The starting design is a nanobody that sits against the strands of a surface antigen domain-containing protein from Stappiaceae.

Target: MLFLLTTLLSACTEVTSQVDLGDGLTEGGSSLGSSDRSIAKKNLQHALEKSLSGNAMRWQNPASGASGSVTPLRTWKTAQGTYCRAYLERITFSSGKSLSREGIACRTSSAVWLSA

Starting nanobody: QVQLVESGGGVVQPGRSLRLSCAASGSITRIINMGWYRQAPGKQRELVASILSVGSITNYADSVKGRFTISRDNSKNTMYLQMNSLKPEDTAVYYCYAEIVVLRGGSIEGLGKYWGQGTQVTVSS

This is the structural model for those sequences.
């Protein structure tokens, strides 16, 4: 019996389809509404600005039942002094289905984190 | 596995223009930051211009502001430096620099740092 859990370990997060699935490409009919996306964006900004690597920052929208989290993974600085962070984002739709992805964002001088 | 190749250098008279190019090739994931550095003989290498892919944020050394323009073409993984109103003080070897996402096991590990081999720019009468 030679099946290893390598697919679960090695590819737990890949850069895949975008979190915003409102264009009709959602599998099973799950999508984030505009209020969910607004909450998720604010949570992402707060997590990247405030959260330590390894510490998830979670959000929930009781109106839709959607929730998510952002976990910063690594932080480094570009040669010109711009901070960048890798992060894991998880979205749980109201259906209960979840997506995970890794992203990278960099901090501007106005303290806004922009996705790379 | 990543190579940066500069081109466009040469000898020009003061007041003229040159356009440098830097093409990135190999296993290119995502280029986060690119820039031009220069080094004149006997001097330390200095930043000339940089462009952050996030927001297309640019930065210029004071000595080149208003004369040089950095840009990039993401479809070609190529960066450009338009150098106008060249002065003898701009004489240097110009190096391309890039910071590119490194993946390990499918996960983001960090930014790799890569340098080109340099292209000579000489401004003299």

Residues are numbered sequentially along each chain, not by an antibody scheme. All structures and binding changes here are computational predictions, not observations.

The binder's CDR3 lies along target R74, W76 and E102 and reaches target T78 and A79. CDR2 meets target T82, C106, L114 and A116. Binder N33, Y37 and S50 gather around Q80 in a target loop, while binder I32 rests against target I104.

Problem: What do L52Q and I57Q do in CDR2?

Solution: The pair is computed to be favorable and becomes the running best. Binder Q52 keeps leucine's contact with target T82 and adds a hydrogen bond, as an amide can beside a threonine hydroxyl. Binder position 57 only grazes the target, before and after. The new bond may explain the gain, but neither change is tested alone.

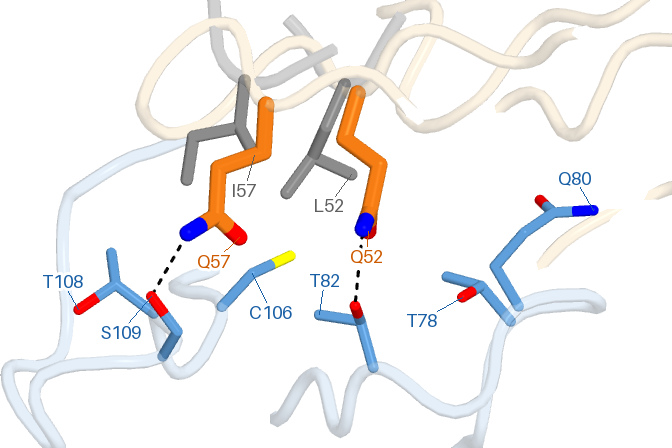
L52Q and I57Q near target T82, T108 and S109, with old side chains gray, new ones orange and target residues blue. These views use one predicted model apiece and draw its polar contacts as dashes; the text follows the consensus of the predictions, so the two can differ.

Problem: How does the binder respond to S50H with Y97W?

Solution: It is far less likely to bind, by the model, and has no reliable pose. Binder S50 lay against target Q80, and binder Y97 against target A79. Two larger side chains may crowd this loop.

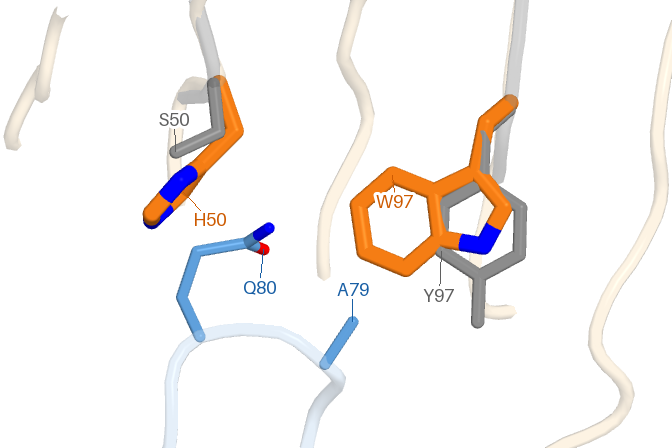
S50H and Y97W laid onto the earlier pose, near target A79 and Q80.

Problem: What follows from V54I and I108V?

Solution: The pair is computed to be strongly unfavorable, and the model cannot place the binder with confidence. Binder V54 nestled against target C106, L114 and A116, and binder I108 against target W76, A86, G103 and I104. Adding a carbon at one site or removing one at the other may spoil a close fit.

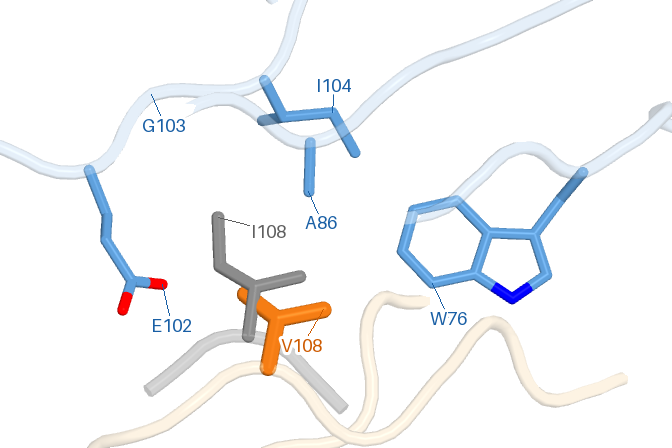
I108V laid onto the earlier pose, near target W76, A86, E102 and I104.

Problem: What happens when CDR3 takes V101P, L103D, S107H and L111I?

Solution: This variant is more likely to bind, by the model, and all four changes carry forward. Binder H107 keeps serine's hydrogen bond to target E102 and adds contact through its ring. Binder P101 and I111 retain their partners, target I104 and W76, while binder position 103 still makes no lasting contact.

Elsewhere, binder Q52 gains a hydrogen bond to target T78, though binder R30 leaves target A116 and binder I108 leaves target W76. This variant alone cannot assign the credit.

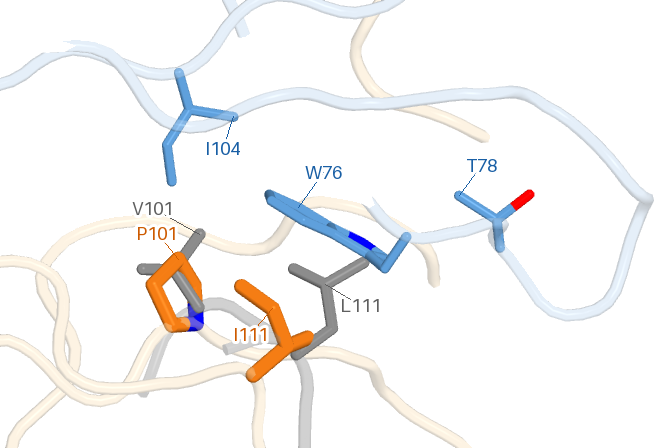
L111I and V101P near target W76, T78 and I104.

Problem: How does S50V fare beside target Q80?

Solution: It is computed to be strongly unfavorable. Valine still touches Q80, but binder N33 loses its contact with target T78, and binder Q52 its hydrogen bond there. A branched side chain may displace its neighbors, which would fit the earlier variant containing S50H.

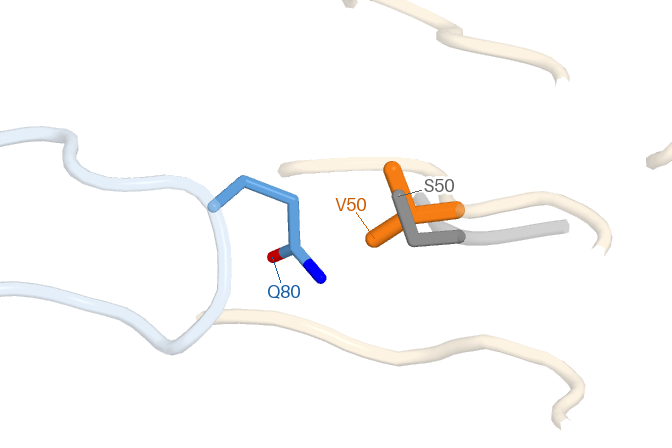
S50V beside target Q80.

Problem: What comes of G106R with E109W?

Solution: By the model, binding becomes much less likely. Binder position 106 only brushes target E102 with either residue. Binder W109 loses the backbone hydrogen bond that E109 made to target R74, and the change also removes a negative charge near that arginine.

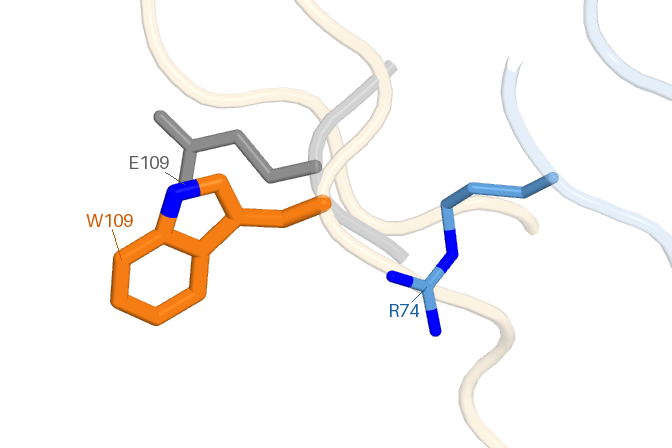
E109W beside target R74.

Problem: Where do I32L and G106T lead?

Solution: The computed effect is strongly unfavorable. Binder L32 settles against target I104, which isoleucine only skimmed, and binder T106 stays marginal to target E102. However, binder H107 loses its hold on E102, and binder Q52 trades its hydrogen bond to target T82 for one to Q80. Replacing a flexible glycine may disturb neighboring H107, though I32L could contribute.

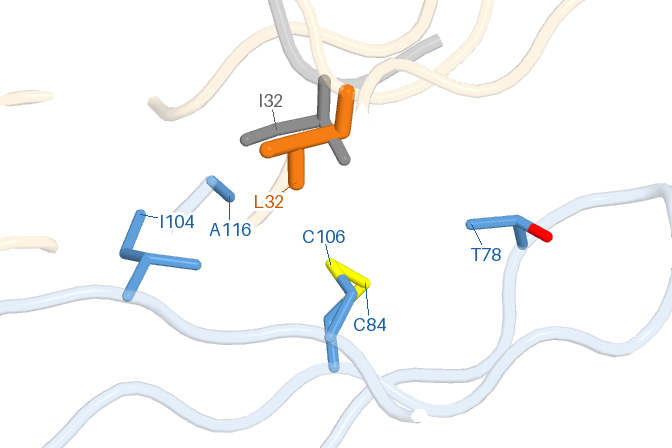
I32L near target T78, C84, I104, C106 and A116.

Problem: And I32L paired with E109Q?

Solution: This variant is less likely to bind, by the model. Binder L32 makes only glancing contact with target I104 and A116, and binder Q109 keeps the backbone bond to target R74. Lost charge attraction or leucine's different shape could be responsible, and the contacts do not settle which.

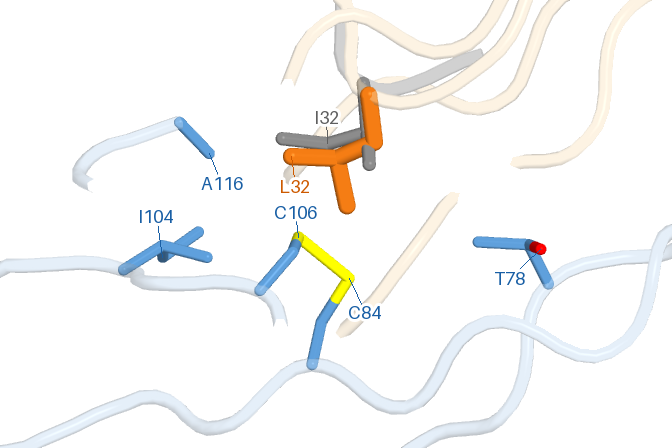
I32L in this pairing, near target C84, I104 and A116.

Problem: What does I108Y do against the target's strands?

Solution: The change is computed to be unfavorable. Tyrosine keeps isoleucine's contacts with target A86, I104 and E102, and also reaches target R74 and W76. Yet binder E109 loses its backbone hydrogen bond to R74. The ring may shift the loop, at a cost its extra contact does not repay.

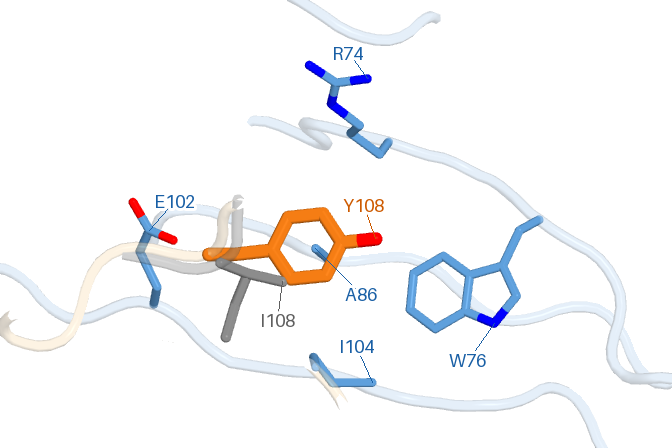
I108Y among target R74, W76, A86, E102 and I104.

Problem: What is the effect of I111L, a return to the starting residue?

Solution: Binding is less likely, by the model. Both isomers lie against target W76, and binder R30 even regains a hydrogen bond to the backbone of target A116, so the contacts do not explain the decline. The result does suggest that L111I contributed to the earlier CDR3 gain.

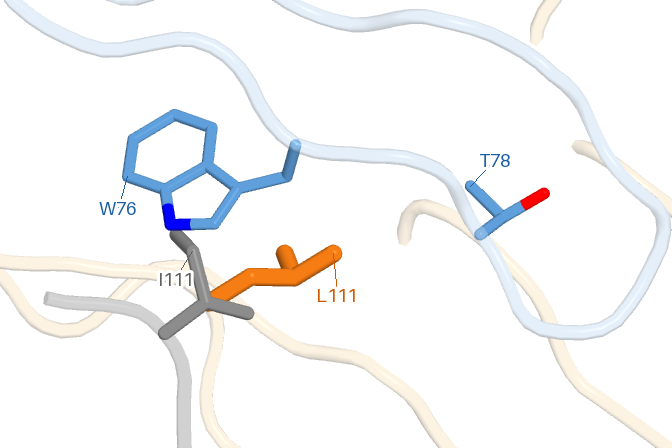
I111L near target W76 and T78.

Problem: How do Y97L and G110H play out?

Solution: Together they are computed to be strongly unfavorable. Binder L97 only grazes target A79, where tyrosine sat firmly, and binder H110 loses glycine's faint touch on target R74. Binder L47 and Q52 gain contact with target Q80 and T82, respectively, but Q52 loses its bond to target T78 and binder I108 leaves target A86. Either change might cause this rearrangement.

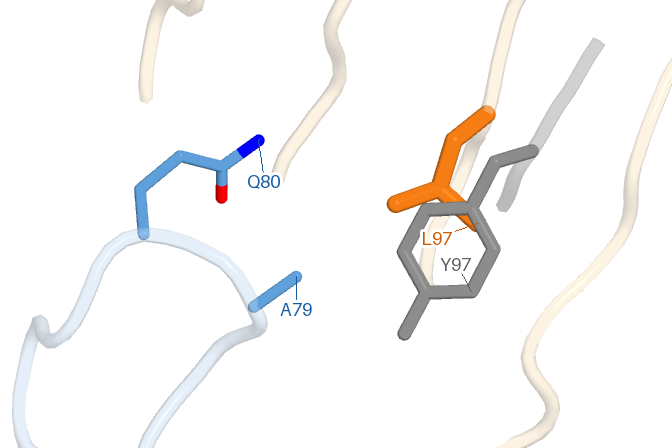
Y97L near target A79 and Q80.

Problem: What does G106R do alone?

Solution: The model makes this binder less likely to bind. Despite its opposite charge, arginine merely brushes target E102, as glycine did, so lost backbone freedom may be the cost. The decline is smaller than with E109W included, suggesting that tryptophan added its own penalty.

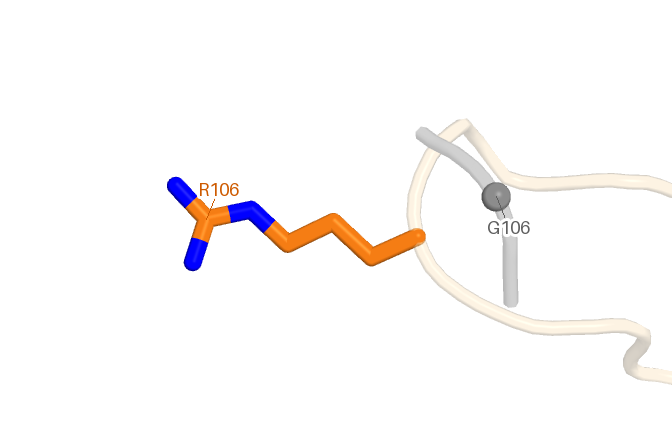
G106R, with no target residue close enough to be drawn.

Problem: What happens with N33L in CDR1?

Solution: It is computed to be favorable and joins the running best. Asparagine touched target T78 and hydrogen bonded to target Q80, whereas leucine lies against target A79 and Q80. Binder S50 now bonds to Q80 through both backbone and side chain, and binder Q52 also contacts it. Leucine seems to supply a nonpolar surface while serine takes over the polar role.

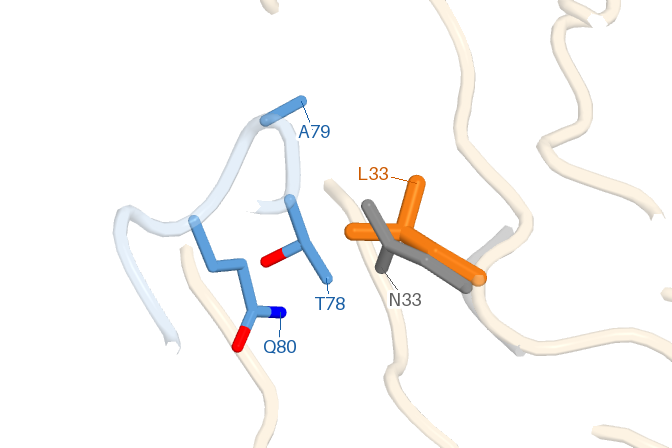
N33L near target T78, A79 and Q80.

Problem: How does V54Y fare in CDR2?

Solution: The variant is less likely to bind, by the model. Tyrosine retains valine's contacts with target C106, L114 and A116 and adds a hydrogen bond to target T82. But binder Q52 sits less closely against T82, and binder Q57 loses a backbone bond to target Q80. Extra bulk may push CDR2 out of position, consistent with the variant containing V54I.

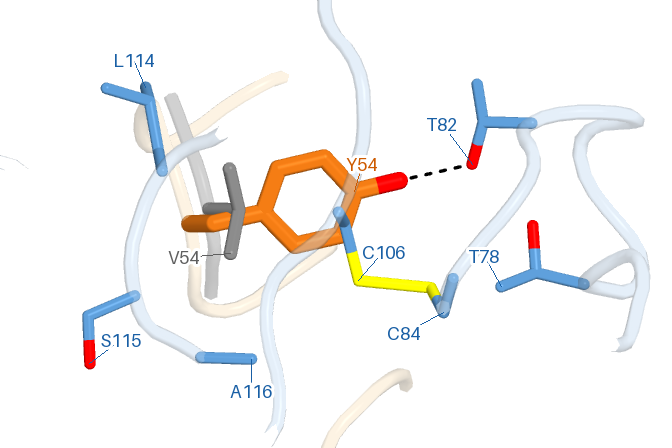
V54Y near target T82, C106, L114 and A116, with the old binder laid onto the new pose.

Problem: What results from I32F, Y97H, E99D and G110S together?

Solution: The set is computed to be strongly unfavorable, leaving no dependable pose. Binder I32, Y97 and G110 made only light contacts, but binder E99 lay against target T78 and hydrogen bonded to the backbone of target A79. The shorter aspartate may not reach, although any of the four changes could be responsible.

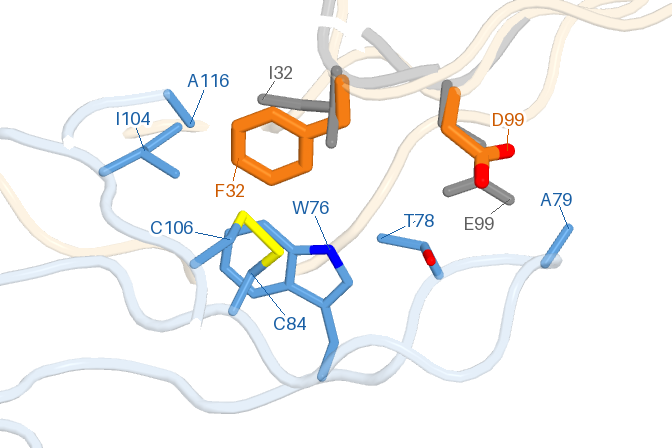
I32F and E99D laid onto the earlier pose, near target T78, A79, C84 and I104.

The best design overall carries N33L, L52Q, I57Q, V101P, L103D, S107H and L111I. By the model, it is far more likely to bind than the start, and its interface is predicted with confidence.

Final nanobody: QVQLVESGGGVVQPGRSLRLSCAASGSITRIILMGWYRQAPGKQRELVASIQSVGSQTNYADSVKGRFTISRDNSKNTMYLQMNSLKPEDTAVYYCYAEIPVDRGGHIEGIGKYWGQGTQVTVSS

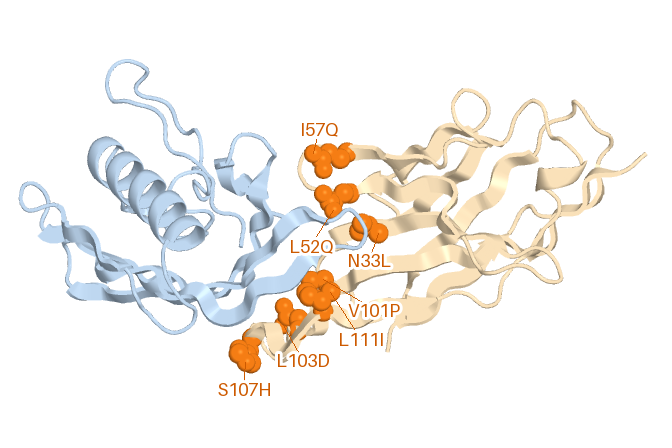
The final complex, with the target pale blue, the binder pale orange and side chains that differ from the start as orange spheres.

Around target T78 to T82, the predictions favor a nonpolar leucine at binder position 33 beside hydrogen bonding partners: a small serine at 50, glutamine at 52 and glutamate at 99. For the patch at target C106, L114 and A116, they favor a compact valine at binder position 54.

Along the strands, the favored CDR3 places P101 and I108 against target I104, H107 against target E102 and I111 against target W76. The backbone of binder I108 and E109 holds target R74.

The predictions argue against extra bulk at binder positions 50, 54 and 108, and against replacing binder G106. Changes at binder positions 32, 97, 109 and 110 also fare poorly, though each appears only in combinations. Above all, the model disfavors a new contact that comes at the expense of the neighbors' hold on the target.